# Nanobody substitutions against an Enterobacter cloacae complex EAL domain-containing protein

Target sequence: MSKAEQRHLHATLVRLKEAGWQIWLDDLTRELAEAFARLALPLDGVKIDRSALRERAPLAPFVQEVRAGIAQSILIEGIENSRDLARARTSGAQSGQGFLWPESRTDARVTL

Starting nanobody, numbered sequentially along its chain: EVQLVESGGGLVQPGGSLRLSCAASGSIDNVLETAWYRQAPGKGRELVAGIIFGYLKKYADSVKGRFTISRDNAKNTLYLQMNSLRPEDTAVYYCAFLDVDLETLIPTEYWGQGTLVTVSS

Here is the predicted structure of the unmutated complex.
Amino acid sequence: MSKAEQRHLHATLVRLKEAGWQIWLDDLTRELAEAFARLALPLDGVKIDRSALRERAPLAPFVQEVRAGIAQSILIEGIENSRDLARARTSGAQSGQGFLWPESRTDARVTL
Amino acid sequence: EVQLVESGGGLVQPGGSLRLSCAASGSIDNVLETAWYRQAPGKGRELVAGIIFGYLKKYADSVKGRFTISRDNAKNTLYLQMNSLRPEDTAVYYCAFLDVDLETLIPTEYWGQGTLVTVSS
């Protein structure tokens, strides 16, 4: 992807945010995290894919990496049992049902 | 407005291959994401593969290494090459385009009608 194309994409996302949209990335895996960090997109939030809960690798360092390089609001999907919940709660993510997205026109979400 | 027409579904034996096509009509200049989803009976719709920004590919873990998403910009067509098919791949497959109207800044998800893939002995 050329630098001109990257600037155009970034500008389009900024325009969407100025119009009241929140920009979210869905299904983020550990494999894709480095690529998205390099793109430096103006993301508001990320949903980390359920695969991260199933891998042996520690979840908290991954969440910290995502927050540092990709997006501030982090939700972990695929919590199915108490072990998953414990891992998610100690990871530093805003996991759980206390985090709701607005569904209004000014706070609508574009999910990538 | 974008209209999507899927084709290529059918019945195939385990281990077989199918290629799904999704022909899009209308403007694609501001399409942020093109993707294939699937829905098996009694389950929710799930992502299979997507192309973000025209180049960044993502795959569900269950299909990684077996399925390949691609797009032919000249034909305005999205493809899903499915190899080493398994019975659990049985589902209705949908293509979806996330378009942004640059004049109104309204994002819209367009969906096809779906194509059935059955993997059975």

All structures and outcomes here come from computation, and no affinity has been measured.

## CDR1, CDR2 and the target's N-terminal helix

Q: What does Phe53 to Leu, in the binder's CDR2, do to predicted binding?

A: It strengthens it, and this mutant becomes the running best. Phe53 lies against the target's Leu9, Leu41 and Leu112; leucine trades Leu112 for Leu13. The binder's Leu32 also reaches Leu13, and its Tyr55 gains the target's Gln6 and Leu39. A smaller, branched side chain may nest better among these leucines, letting its neighbours settle closer.

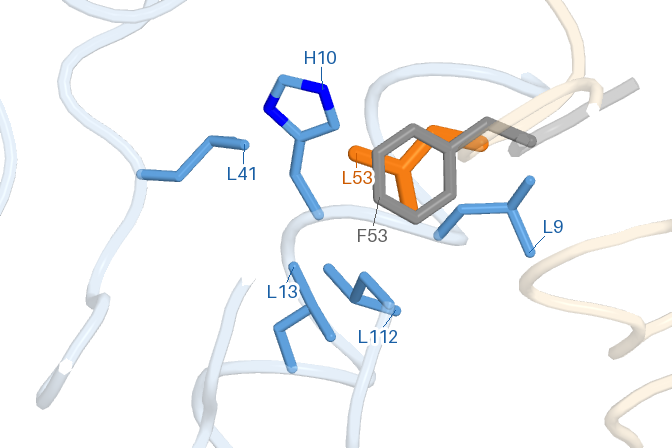
Phe53 to Leu near target Leu9, Leu13, Leu41 and Leu112, with the old side chain gray, the new one orange and target residues blue. Here and below, any dashes link polar atoms that lie close in one sampled model; the description keeps to bonds found in a majority of the models.

Q: Is the Asn30 to Asp mutant, altered in CDR1, predicted to bind more tightly than the running best?

A: No, far more weakly, and it is dropped. Asn30 hydrogen-bonds to the target's His8, whereas the mutant cannot be placed reliably. Aspartate has nearly the same shape, so its charge or the missing amide donor is a likely cause.

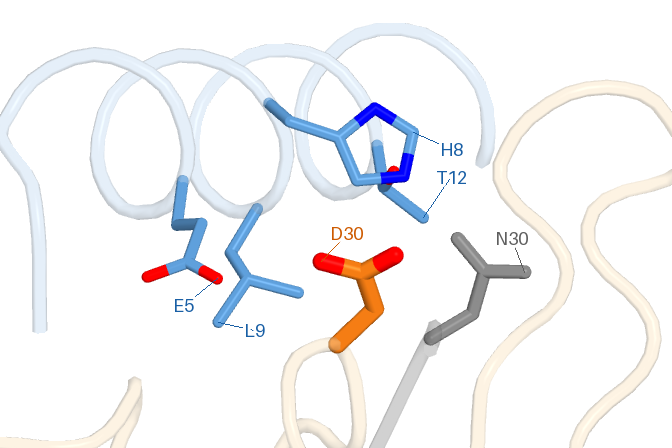
Asn30 to Asp, overlaid on the earlier pose, near target Glu5, His8, Leu9 and Thr12.

## CDR2 and CDR3 along the helices and Trp21

Q: Verdict on Leu53 to Pro and Tyr55 to Val in CDR2, with Leu105 to Tyr in CDR3?

A: Highly detrimental to predicted binding, so none is kept. The originals reach widely over the target: Leu53 into the leucine cluster, Tyr55 to Gln6, Leu39 and His10, and Leu105 to Arg15, Ala19 and Trp21. The mutant has no dependable placement. Proline could distort CDR2 or tyrosine crowd the helix, but the effects cannot be separated.

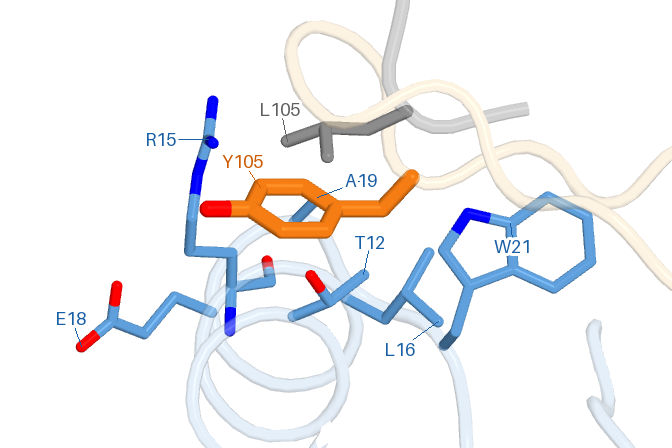
Leu105 to Tyr, overlaid on the earlier pose, near target Arg15, Leu16, Ala19 and Trp21.

Q: Are Tyr55 to Thr and Leu56 to Ile in CDR2, with Ile106 to Arg in CDR3, expected to enhance or reduce affinity?

A: They are expected to enhance it, and all three enter the running best. Ile56 keeps leucine's contacts with the target's Phe36 and Leu39 and adds its Leu32 and Ala35. Thr55 holds Gln6 but gives up Leu39 and a hydrogen bond to His10. Ile106 only grazes the target's Trp21, and arginine finds no lasting partner. The binder's Glu33 and Leu47 also lose packing. Broader hydrophobic coverage at 56 may outweigh these losses, though no substitution is tested alone.

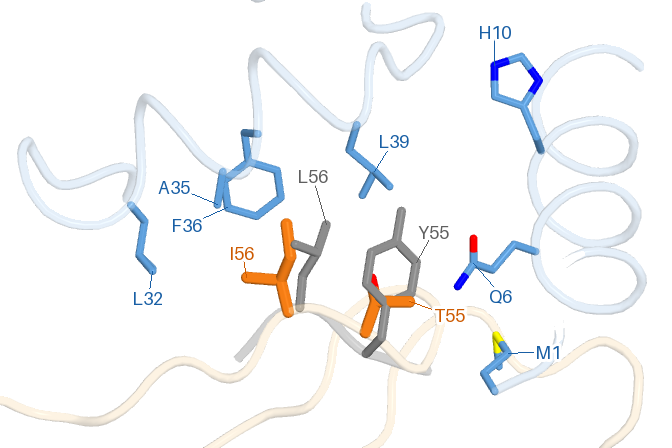
Leu56 to Ile and Tyr55 to Thr near target Gln6, His10, Leu32, Ala35, Phe36 and Leu39.

Q: Does changing CDR3's Leu102, Leu105 and Pro107 all to Val reduce predicted affinity?

A: Yes, and the running best stands. Backbone hydrogen bonds from 102 and 105 to the target's Arg15 and Trp21 survive, as does the packing of 107 with Trp21 and Val110. Val105 keeps Ala19 but swaps Arg15 for Leu16, while the binder's Asn30 and Thr55 gain contacts. These shifts do not explain the decline; losing proline's rigidity or leucine's reach might.

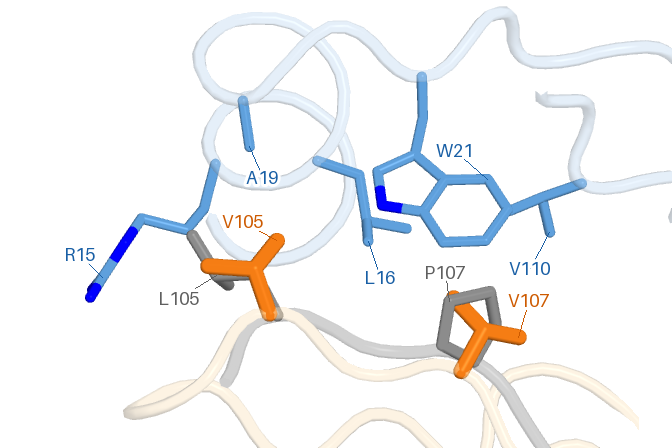
Leu105 to Val and Pro107 to Val near target Arg15, Leu16, Ala19, Trp21 and Val110.

## CDR1 and CDR2 near the target's two ends

Q: What does Asn30 to Asp do to predicted binding in the current background?

A: It again weakens it greatly and is discarded. Asn30 still hydrogen-bonds to the target's His8 in the running best, and the mutant again has no trustworthy pose. The repeat suggests a local preference for the neutral amide.

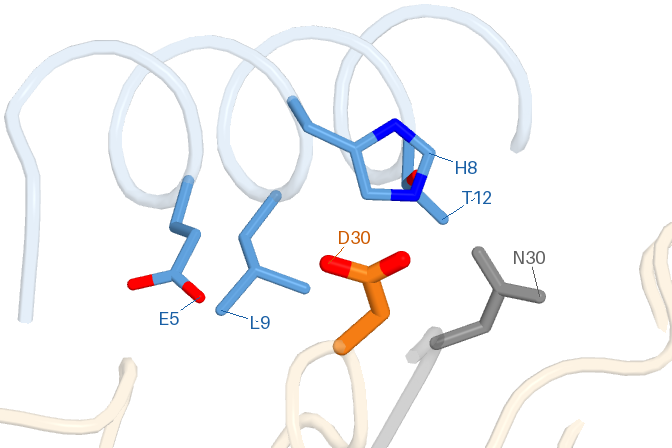
Asn30 to Asp, superimposed on the earlier pose, beside target Glu5, His8, Leu9 and Thr12.

Q: Does Glu33 to Asn, in CDR1, give tighter modelled binding than the running best?

A: No, it is much weaker, so Glu33 stays. Both side chains merely brush the target's Thr111 and Leu112, although the binder's Ile52 loses Leu112. That seems too little to explain so large a drop; glutamate may help position the loops.

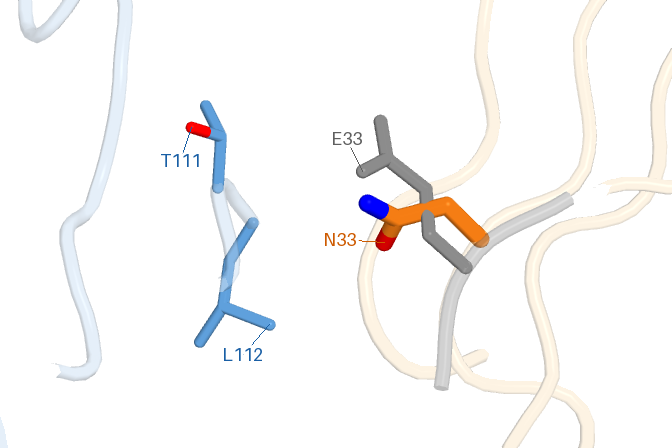
Glu33 to Asn beside target Thr111 and Leu112.

Q: Verdict on Gly54 to Leu, in CDR2?

A: Detrimental to predicted binding, and not kept. Glycine hardly meets the target's Met1, whereas leucine rests against Met1 and Leu9. However, the binder's Leu53 loses the target's Leu13. The added bulk may push that neighbour out of place, or the loop may need glycine's backbone freedom.

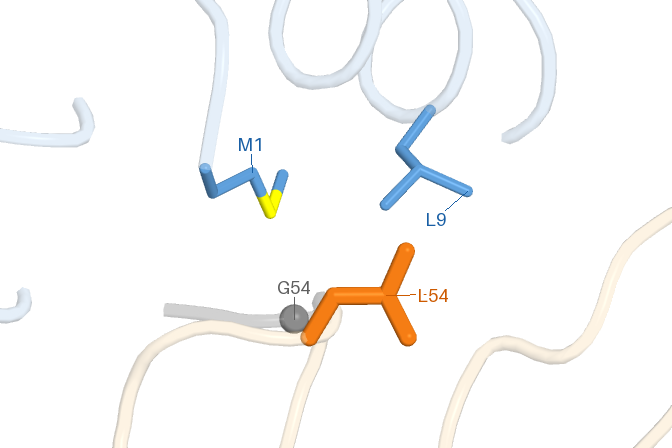
Gly54 to Leu beside target Met1 and Leu9.

## The three loops on the hydrophobic surface

Q: Are Leu98 to Val, Leu102 to Glu and Leu105 to Ser, all in CDR3, expected to enhance or reduce affinity?

A: They are expected to reduce it sharply, and all are dropped. Leu98 skims the target's C-terminal strand, Leu102 bonds through its backbone to Arg15, and Leu105 covers Arg15 and Ala19. The mutant's position is uncertain. Removing so much nonpolar surface could unsettle CDR3, but no one substitution can be blamed here.

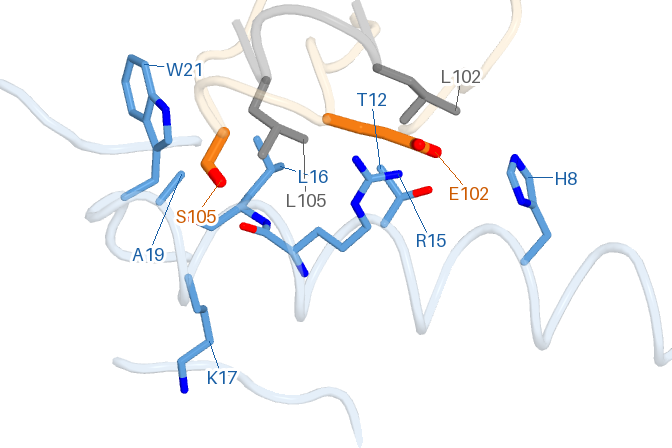
Leu105 to Ser and Leu102 to Glu, overlaid on the earlier pose, near target Arg15, Leu16, Ala19 and Trp21.

Q: Do Ile52 to Leu and Leu53 to Thr in CDR2, with Leu102 to Ile in CDR3, reduce predicted affinity?

A: Yes, greatly, leaving the running best unchanged. Ile52 sits against the target's Phe36 and Leu112, Leu53 fills the leucine cluster, and Leu102 supplies its backbone bond. No convincing complex emerges for the mutant. Short, polar threonine seems ill-suited to that cluster, though the other substitutions may contribute.

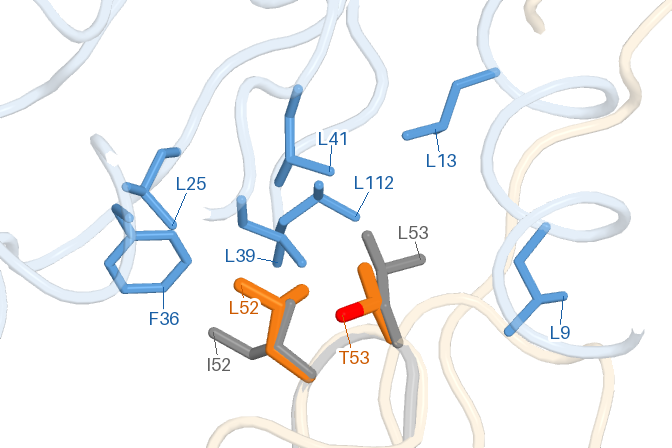
Leu53 to Thr and Ile52 to Leu, overlaid on the earlier pose, near target Leu9, Leu13, Phe36, Leu41 and Leu112.

Q: What do Asn30 to Arg and Val31 to His in CDR1, with Leu105 to Ile in CDR3, do to predicted binding?

A: They weaken it greatly and are set aside. Asn30 bonds to the target's His8, Val31 grazes Leu9, and Leu105 lies over Arg15 and Ala19. The mutant cannot be positioned with confidence. Larger CDR1 residues may crowd the helix, or isoleucine's branching may disturb CDR3.

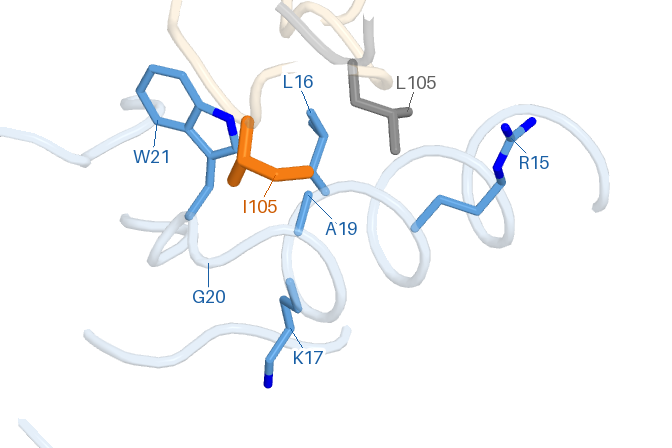
Leu105 to Ile, overlaid on the earlier pose, near target Arg15, Leu16, Ala19 and Trp21.

Q: Is the Ile52 to Ser mutant predicted to bind more tightly than the running best?

A: No, far more weakly, so Ile52 remains. Isoleucine spans the target's Phe36 and Leu112, while the serine mutant has no reliable pose. A small hydroxyl group probably leaves a gap between these hydrophobic partners.

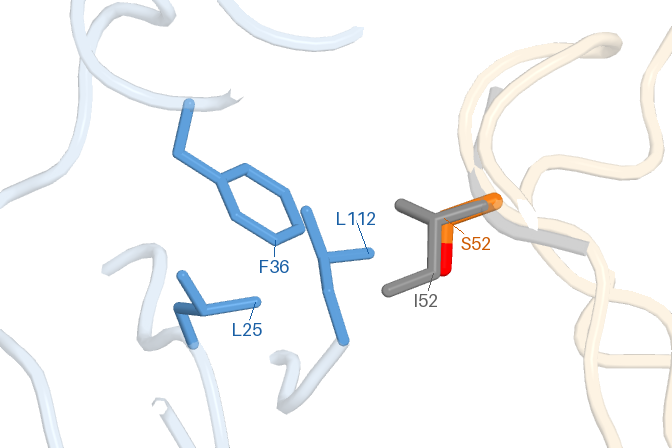
Ile52 to Ser, overlaid on the earlier pose, near target Leu25, Phe36 and Leu112.

Q: Verdict on the binder's Leu32 to Arg, Ile52 to Phe and Leu105 to Gln, one in each CDR?

A: Highly detrimental to predicted binding; none carries forward. The binder's Leu32 meets the target's Leu13 and Leu112, beside Ile52, while Leu105 covers Arg15 and Ala19. The mutant's placement is unresolved. A buried charge, an oversized ring or a polar replacement could each be responsible.

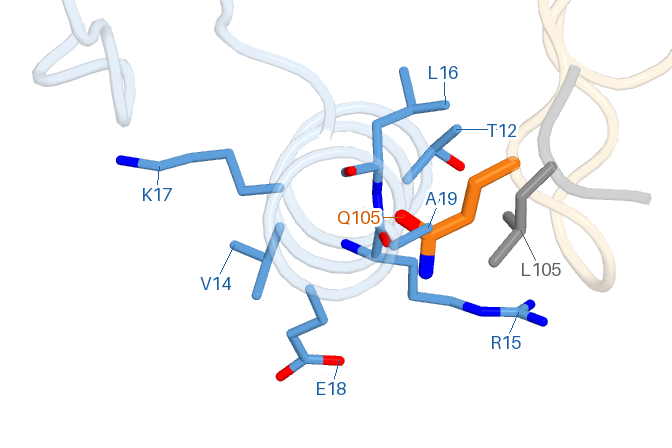
Leu105 to Gln, overlaid on the earlier pose, near target Arg15, Leu16 and Ala19.

## The interface rim and adjoining patches

Q: Is Leu98 to Val alone expected to enhance or reduce affinity?

A: It is expected to reduce it sharply, and is dropped. Leucine lightly touches the target's Val110, Thr111 and Leu112; shorter valine keeps no consistent contact. So faint a contact hardly explains the result, and Leu98 may also support CDR3's shape. This substitution could account for much of the earlier decline with Glu102 and Ser105.

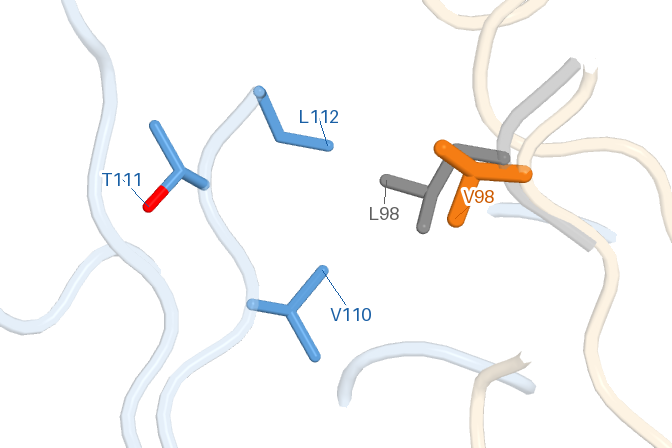
Leu98 to Val near target Val110, Thr111 and Leu112.

Q: Does Thr55 to Asn, in CDR2, reduce predicted affinity?

A: Yes, so Thr55 stays. Threonine rests against the target's Gln6, which asparagine scarcely reaches. The binder's Glu33 regains the target's Leu112, but its Ile56 loses Ala35. More polar asparagine may seat this part of the loop less snugly.

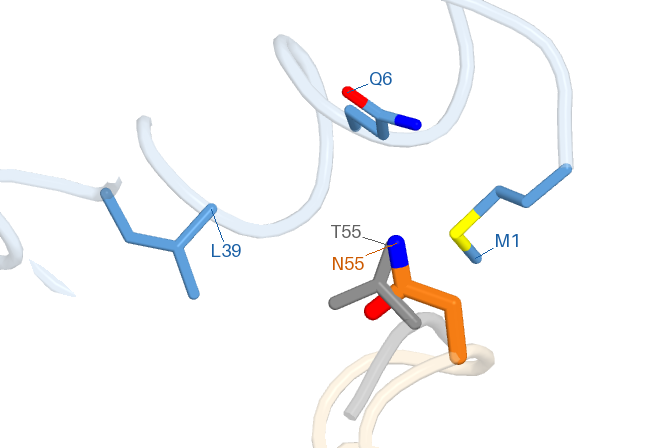
Thr55 to Asn near target Met1, Gln6 and Leu39.

Q: What do Ile56 to Val in CDR2, with Val100 to Trp and Pro107 to Phe in CDR3, do to predicted binding?

A: They weaken it greatly and are not kept. Ile56 covers the helix around the target's Phe36, Val100 meets Thr12 and Leu16, and Pro107 meets Trp21 and Val110. No dependable pose is found for the mutant. The aromatic rings may be too bulky, or valine too short.

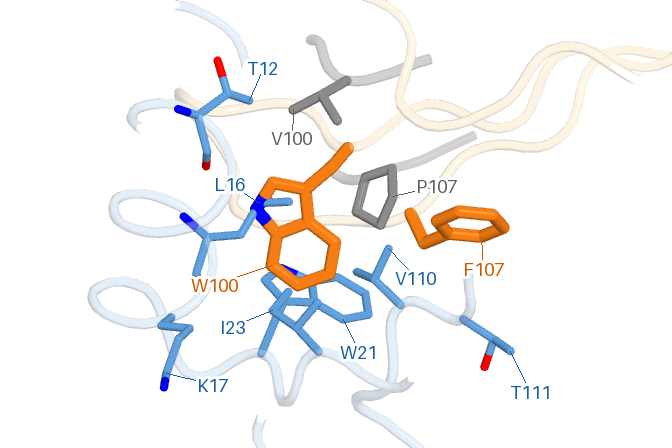
Pro107 to Phe and Val100 to Trp, overlaid on the earlier pose, near target Thr12, Leu16, Trp21 and Val110.

## What this target wants

The best design overall carries Phe53 to Leu, Tyr55 to Thr, Leu56 to Ile and Ile106 to Arg. Its predicted binding is far better than the starting nanobody's, with moderate confidence in the modelled interface.

Final sequence: EVQLVESGGGLVQPGGSLRLSCAASGSIDNVLETAWYRQAPGKGRELVAGIILGTIKKYADSVKGRFTISRDNAKNTLYLQMNSLRPEDTAVYYCAFLDVDLETLRPTEYWGQGTLVTVSS

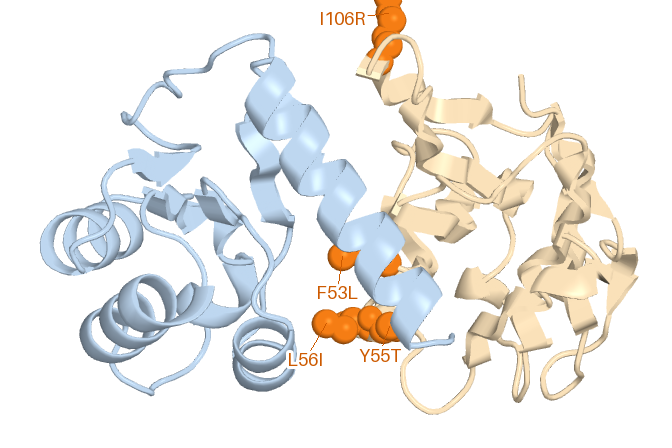
The final complex, with the target pale blue, the binder pale orange and side chains that differ from the start as orange spheres.

The predictions favor medium-sized aliphatic side chains at the centre: Leu53 against the target's Leu9, Leu13 and Leu41, Ile52 against Phe36 and Leu112, and the binder's Leu32 against Leu13 and Leu112. Ile56 covers the target's helix from Leu32 to Leu39, with Thr55 alongside at Gln6, though these two are supported mainly as part of a group.

In CDR3, they favor keeping Val100, Leu102, Leu105 and Pro107, which meet the target's Thr12, Arg15, Leu16, Ala19, Trp21 and Val110 through nonpolar contact and backbone hydrogen bonds. This evidence also comes from combined substitutions. At the edges, neutral Asn30 bonds to the target's His8, and framework Lys64, never varied, forms a salt bridge with the target's Glu31.

The predictions argue against aspartate at binder position 30, serine at 52, leucine at 54 and asparagine at 55. They also favor leaving Glu33 and Leu98 in place, since shortening either is costly despite their faint contact with the target.